# Shaping a minibinder against hydroxyisourate hydrolase

A tyrosine stands out in the tail of Sporolactobacillus hydroxyisourate hydrolase, offering a binder both a broad aromatic ring and a hydroxyl for hydrogen bonding. Nearby strands and loops add leucines and a histidine to the site. Our binder is a helical miniprotein of 79 residues. Every structure and every verdict on binding here is computed, not measured.

Target sequence: MGALTTHILDLVNGRPAADVRVDLYEVNDARATFVCSRTTNKDGRMSEPLIHAGKLHSGTYELRFHIGDYFRESVSVKGAHPFLDIIPVRFNVASPLEDYHVPLLVSPYGYQVYRGS

Starting binder: SAEGPARIALGDVRALLRMPGEADSDLASWMERQLEQILSQPGVSEASRRMAREYLRRARALKPEVAAEEAAARRRRSQ

The predicted pose of the binder on its target:
Amino acid sequence: MGALTTHILDLVNGRPAADVRVDLYEVNDARATFVCSRTTNKDGRMSEPLIHAGKLHSGTYELRFHIGDYFRESVSVKGAHPFLDIIPVRFNVASPLEDYHVPLLVSPYGYQVYRGS
Amino acid sequence: SAEGPARIALGDVRALLRMPGEADSDLASWMERQLEQILSQPGVSEASRRMAREYLRRARALKPEVAAEEAAARRRRSQ
Repeated sequence: MGALTTHILDLVNGRPAADVRVDLYEVNDARATFVCSRTTNKDGRMSEPLIHAGKLHSGTYELRFHIGDYFRESVSVKGAHPFLDIIPVRFNVASPLEDYHVPLLVSPYGYQVYRGS
Repeated sequence: SAEGPARIALGDVRALLRMPGEADSDLASWMERQLEQILSQPGVSEASRRMAREYLRRARALKPEVAAEEAAARRRRSQ
């Protein structure tokens, strides 16, 4: 049964990114509707999935990672206004019985996103 | 030139190799692809190529370990 999860790794500090706010939206007809908000734990993961197994349905979703707030508090980033603020990741769920794990690899000036296992 | 992007990618891979417990199989494969791309670029310095080869060896060595941990996790869920 399909759940939606993420994992955030901070490449500049070499650790999981804790206390990052992640908002989830469902997109219909170019309109984004808020679904939930979660915050990453010490492992850069969430204690609960963004969407629990059995609750995922096919459609278009968008994750919004509040990485600017995270790096503003990091000793590795100087200044009050980091370059990356909110990273949007829009993706499709075609097979809602599958798990969707969408990790983020992030540094202050770049990121990578992929569908994991 | 290709050297700038290569140095950024090497830094990213180095950071991930220092967090091997955070890797999954797709992340390990992603690291391999970045390193292979660096090695395919003609404008990359020999120092960066040497580093890419070393990181590639480490990323490839990581893949069996990650696969074994994923298999063990599946067994625990079925217990």

At the start, the binder's first helix lays Asp12, Ala15 and Leu16 against target Leu11. The following loop presents Met19 and Glu22, and the second helix brings Asp26 and Leu27 to that tyrosine, Tyr114, with Trp30 alongside. Each trial makes substitutions in the best design so far and is judged against it.

## 1. L27F

L27F is predicted to diminish binding. Binder Leu27, in the second helix, fits against target Leu105 and Tyr114, whereas the phenylalanine variant cannot be placed reliably on the target. The side chain is still hydrophobic, so the trouble may be the size and rigidity of its ring.

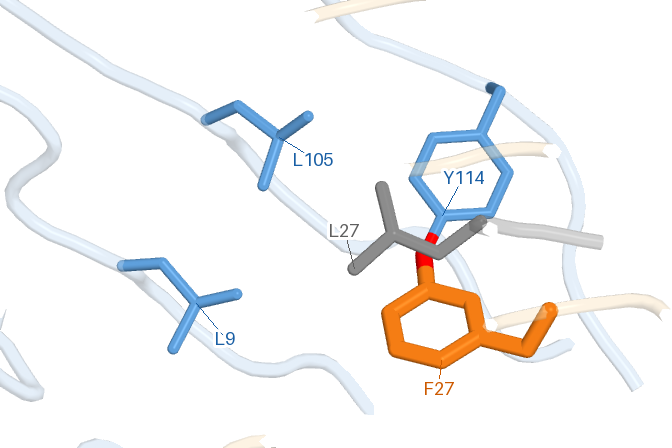
L27F beside target Leu9, Leu105 and Tyr114, with the old side chain gray, the new one orange and target residues blue. Only one of the repeated predictions is pictured each time, with dashes for its possible hydrogen bonds; the description keeps to bonds found in a majority of the models.

## 2. V13I and D26V

With V13I and D26V together, the modelled interaction gets much stronger. Position 13, in the first helix, has no lasting target contact in either form. Binder Val26 keeps the aspartate's contacts with target Tyr114 and Gly116 but gives up its hydrogen bonds to Ser117. Meanwhile, binder Asp24 gains packing and a hydrogen bond with Tyr114, the backbone of binder Ser25 bonds to Ser117, and binder Trp30 leaves target Leu105.

A nonpolar side chain plausibly suits the tyrosine ring better than a charge does, though neither substitution is tested alone. Both are carried forward.

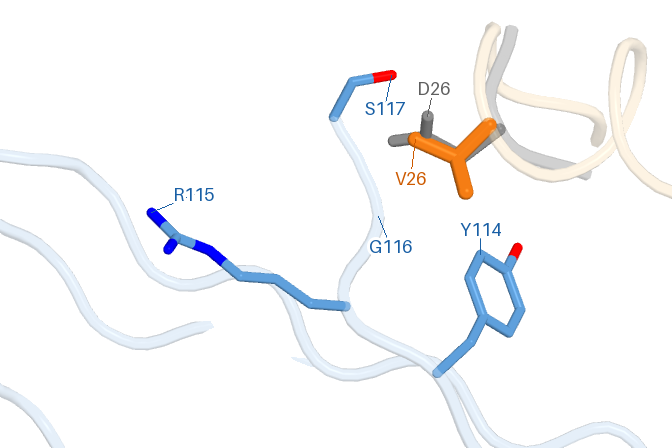
D26V with target Tyr114, Arg115, Gly116 and Ser117.

## 3. E22H

E22H is predicted to boost binding greatly. In the binder's loop, Glu22 hydrogen-bonds to target His7 and rests against His7, Leu9 and Pro16. His22 preserves all this, adds a backbone hydrogen bond to His7 and reaches target Asp43. A compact polar ring probably suits this mixed surface, and it removes a negative charge near the aspartate. His22 is kept.

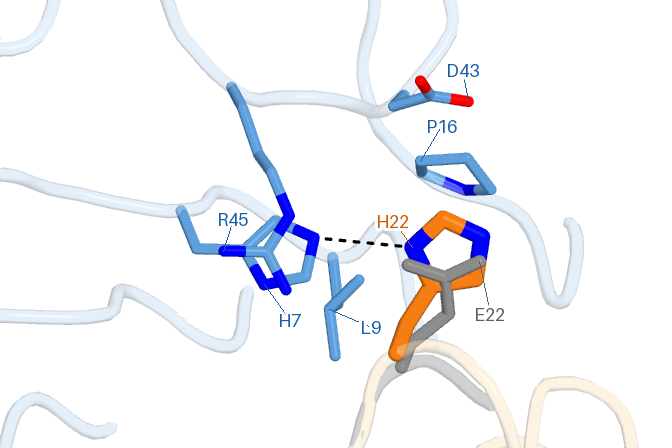
E22H among target His7, Leu9, Pro16, Asp43 and Arg45.

## 4. H22W

The calculation strongly disfavors H22W. Where binder His22 nestles among target His7, Leu9, Pro16 and Asp43, tryptophan leaves the complex without a dependable arrangement. Aromatic character alone seems insufficient: the double ring may be too large, and it cannot reproduce histidine's hydrogen-bonding pattern.

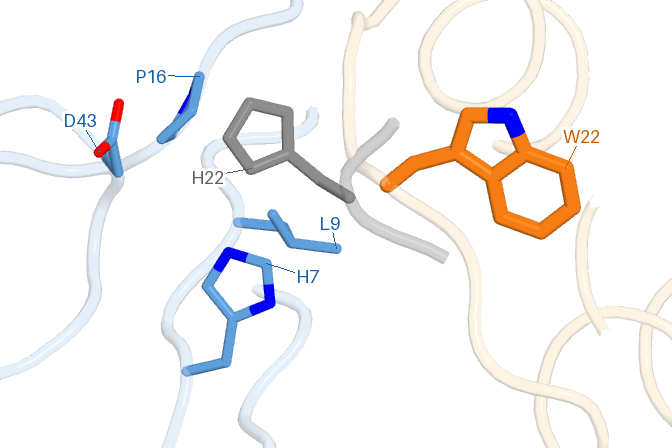
H22W with target His7, Leu9, Pro16 and Asp43.

## 5. L16F

The L16F variant is a much poorer predicted binder. Phenylalanine in the first helix still touches target Leu11 and Leu105, as leucine does, but binder Asp12 loses Leu11 and binder Leu27 loses Leu105. The larger ring appears to wedge its neighbors away, a reminder to look beyond the substituted residue.

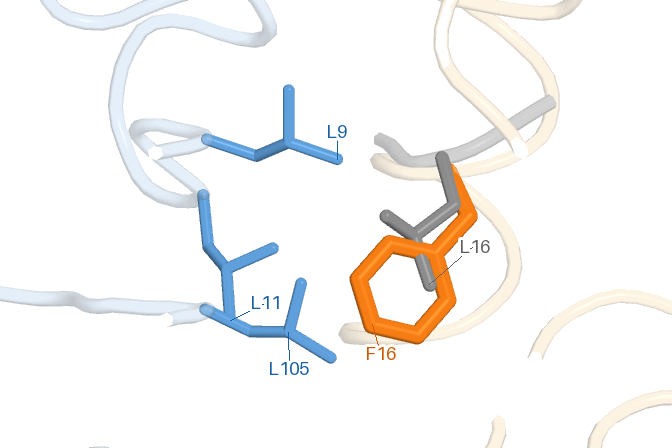
L16F near target Leu9, Leu11 and Leu105.

## 6. R76E

R76E leaves predicted binding about the same. Neither arginine nor glutamate at this position in the binder's third helix holds a contact with the target, which probably explains why even a charge reversal matters so little. Arg76 stays.

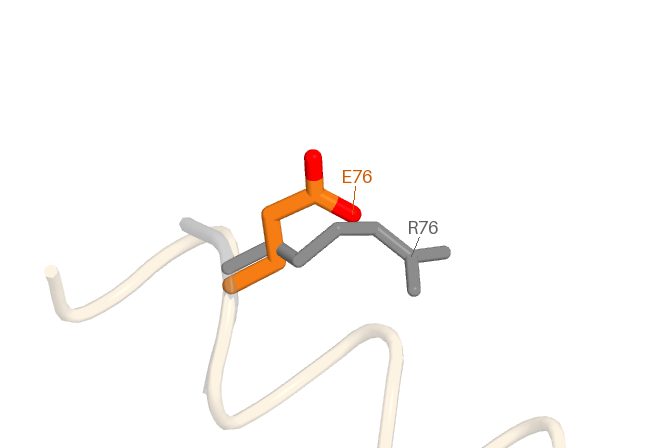
R76E, with no target residue close enough to be drawn.

## 7. V26W

The modelled interaction gets weaker with V26W. Binder Val26 lies against both target Tyr114 and Gly116, while tryptophan retains only Tyr114. Glycine lets a partner come close to the backbone, and a small side chain may make better use of that opening.

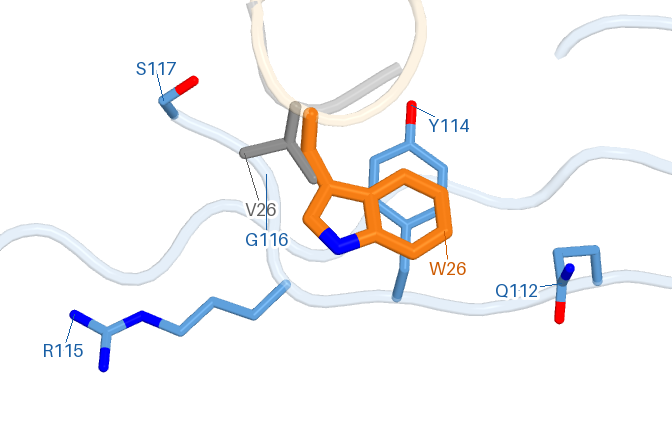
V26W with target Gln112, Tyr114, Arg115, Gly116 and Ser117.

## 8. D12I and L27I

Combining D12I and L27I is predicted to diminish binding sharply. Binder Ile12 still meets target Leu11, and binder Ile27 still meets Leu105 and Tyr114, so the contacts do not explain the loss. Isoleucine branches closer to the backbone than leucine and could fit differently, but either substitution might be responsible.

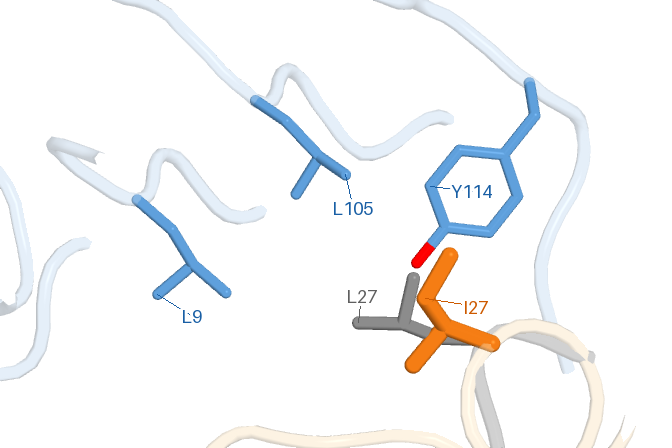
L27I beside target Leu9, Leu105 and Tyr114.

## 9. L27T

L27T makes a far poorer predicted binder. Threonine trades the binder leucine's packing on target Leu105 and Tyr114 for a hydrogen bond to Tyr114. Other contacts shift too: binder Asp24 bonds to target His7 and His101, and binder Val26 touches His101, while binder His22 loses a hydrogen bond to His7 and its packing on His7 and Leu9. The new polar contacts apparently cannot replace a well-fitted hydrophobic side chain.

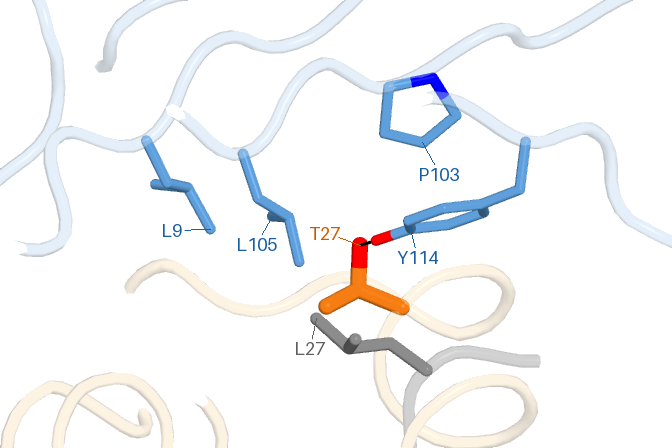
L27T with target Leu9, Pro103, Leu105 and Tyr114.

## 10. S25Y

S25Y is disfavored by the calculation. Binder Ser25, early in the second helix, hydrogen-bonds through its backbone to target Ser117, and tyrosine makes no persistent contact at all. Side chains can influence backbone bonds, and here the bulky ring may keep the helix from approaching the target's tail in the same way.

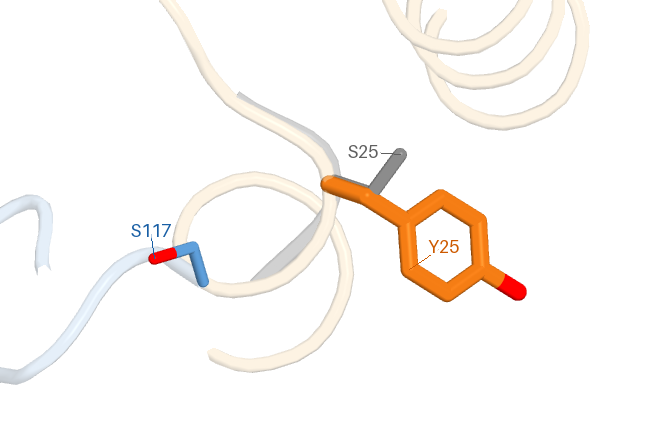
S25Y near target Ser117.

## 11. W30M

W30M yields a better predicted binder. In the second helix, Trp30 touches target Gln112, whereas Met30 reaches Tyr114 instead. Methionine's flexible, nonpolar chain can plausibly settle against the ring, joining binder Val26 and Leu27 around it. Met30 becomes part of the best design so far.

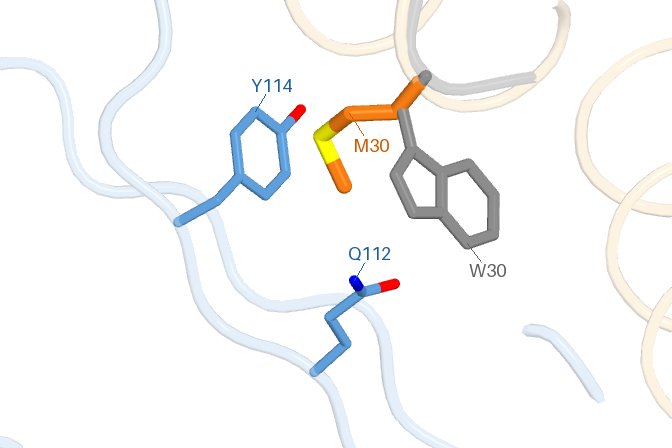
W30M with target Gln112 and Tyr114.

## 12. M19S

The modelled interaction gets far weaker with M19S. From the binder's loop, Met19 stretches across target Leu9, Gly14 and Arg15; with serine, no trustworthy placement of the binder emerges. A short polar side chain probably leaves that surface uncovered.

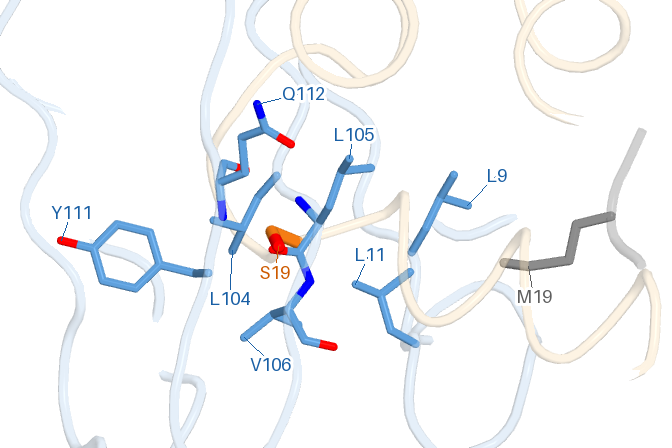
M19S laid onto the earlier design's pose, with target residues including Leu9, Leu11, Leu105 and Tyr111.

## 13. V26D and M30W

Restoring two starting residues with V26D and M30W is predicted to diminish binding substantially. Binder Asp26 keeps contact with target Tyr114 and Gly116 and regains its hydrogen bonds to Ser117, while Trp30 swaps Tyr114 for Gln112. Binder Ser25 loses its backbone bond to Ser117, and Glu70, in the binder's third helix, no longer presses against that serine.

The result fits a preference for nonpolar cover around Tyr114, though it does not show how the loss divides between the substitutions.

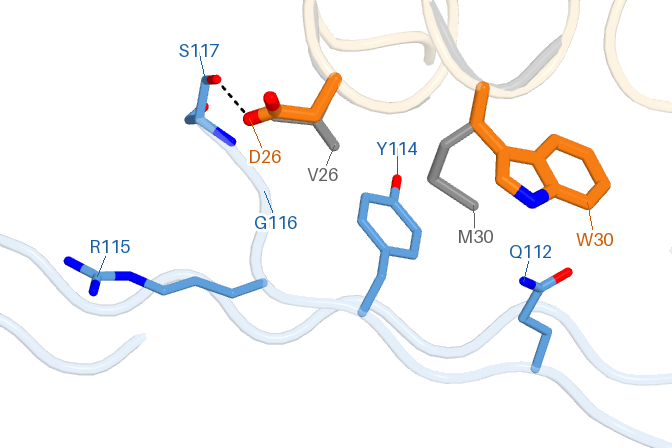
V26D and M30W with target Gln112, Tyr114, Arg115, Gly116 and Ser117.

## 14. L27Y and E70D

The pair L27Y and E70D is heavily disfavored by the calculation. Beforehand, binder Leu27 sits against target Leu105 and Tyr114, and binder Glu70 touches and hydrogen-bonds to Ser117. Afterward, the binder's position is too uncertain to assign contacts. Tyrosine may crowd the site, as phenylalanine seems to, and aspartate may fall short of Ser117, but the effects cannot be separated.

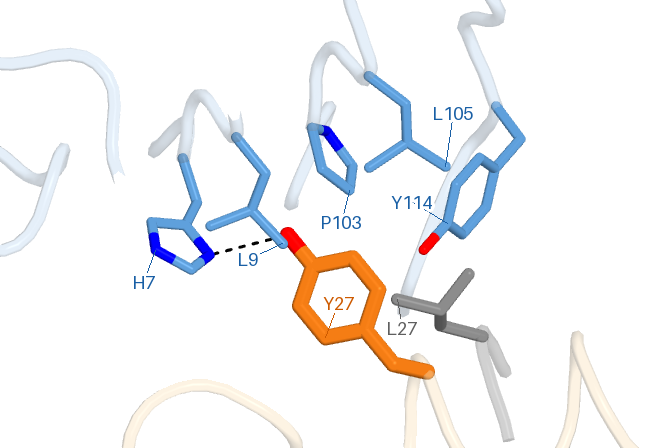
L27Y with target His7, Leu9, Pro103, Leu105 and Tyr114.

## 15. M19T

M19T is predicted to diminish binding severely. The binder methionine's contacts with target Leu9, Gly14 and Arg15 again give way to a complex that cannot be modelled with confidence. Threonine's extra methyl group over serine is no rescue, suggesting that this position needs length as well as nonpolar surface.

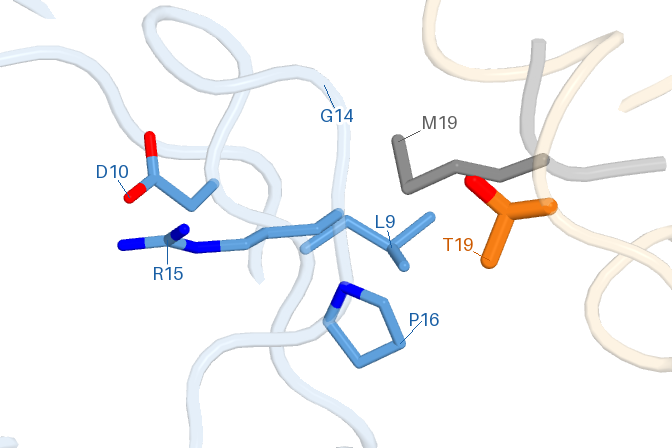
M19T with target Leu9, Asp10, Gly14, Arg15 and Pro16.

## 16. D12N and R76E

With D12N and R76E, the modelled interaction gets much weaker. Binder Asn12 touches target Leu11 just as aspartate does, and position 76 remains out of contact. At target Ser117, binder Glu70 loses its packing and hydrogen bond, while binder Asp24 and Ser25 form new hydrogen bonds.

Because R76E alone makes little difference in an earlier design, D12N is the likelier cause, although its unchanged local contact does not reveal why.

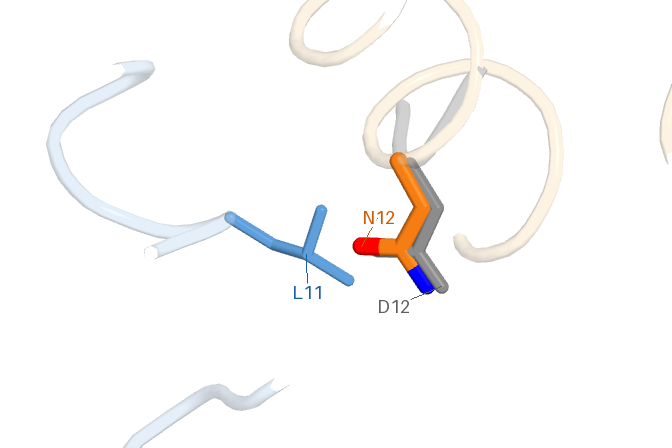
D12N beside target Leu11.

## What this target wants from a binder

The best design overall comes from trial 11 and carries V13I, E22H, D26V and W30M. It is a far better predicted binder than the start, and its interface is modelled with confidence.

Final binder: SAEGPARIALGDIRALLRMPGHADSVLASMMERQLEQILSQPGVSEASRRMAREYLRRARALKPEVAAEEAAARRRRSQ

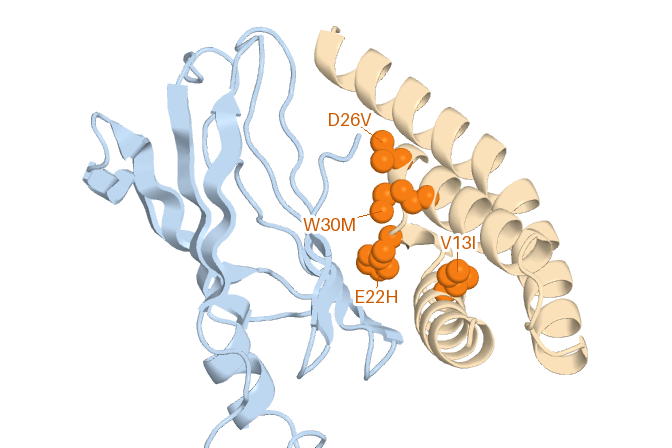
The whole final complex, with the target pale blue, the binder pale orange and the side chains that differ from the start as orange spheres.

The predictions favor moderately sized nonpolar side chains around target Tyr114: valine at binder position 26, leucine at 27 and methionine at 30. Binder Asp24 adds a hydrogen bond to the tyrosine, while a small Ser25 and Glu70 hold target Ser117.

Elsewhere on the binder, they favor histidine at 22 for packing and hydrogen bonding with target His7, and a long methionine at 19 across Leu9, Gly14 and Arg15. Leucine at 16 bridges target Leu11 and Leu105, with Ala15 and Asp12 also against Leu11. Aspartate is the safer choice at 12, though it is only ever replaced alongside another substitution.

The calculations argue against large aromatic rings at binder positions 16, 22, 25, 26, 27 and 30, and against short polar residues at 19 and 27. Extra hydrogen bonds do not appear to make up for lost fit on this surface.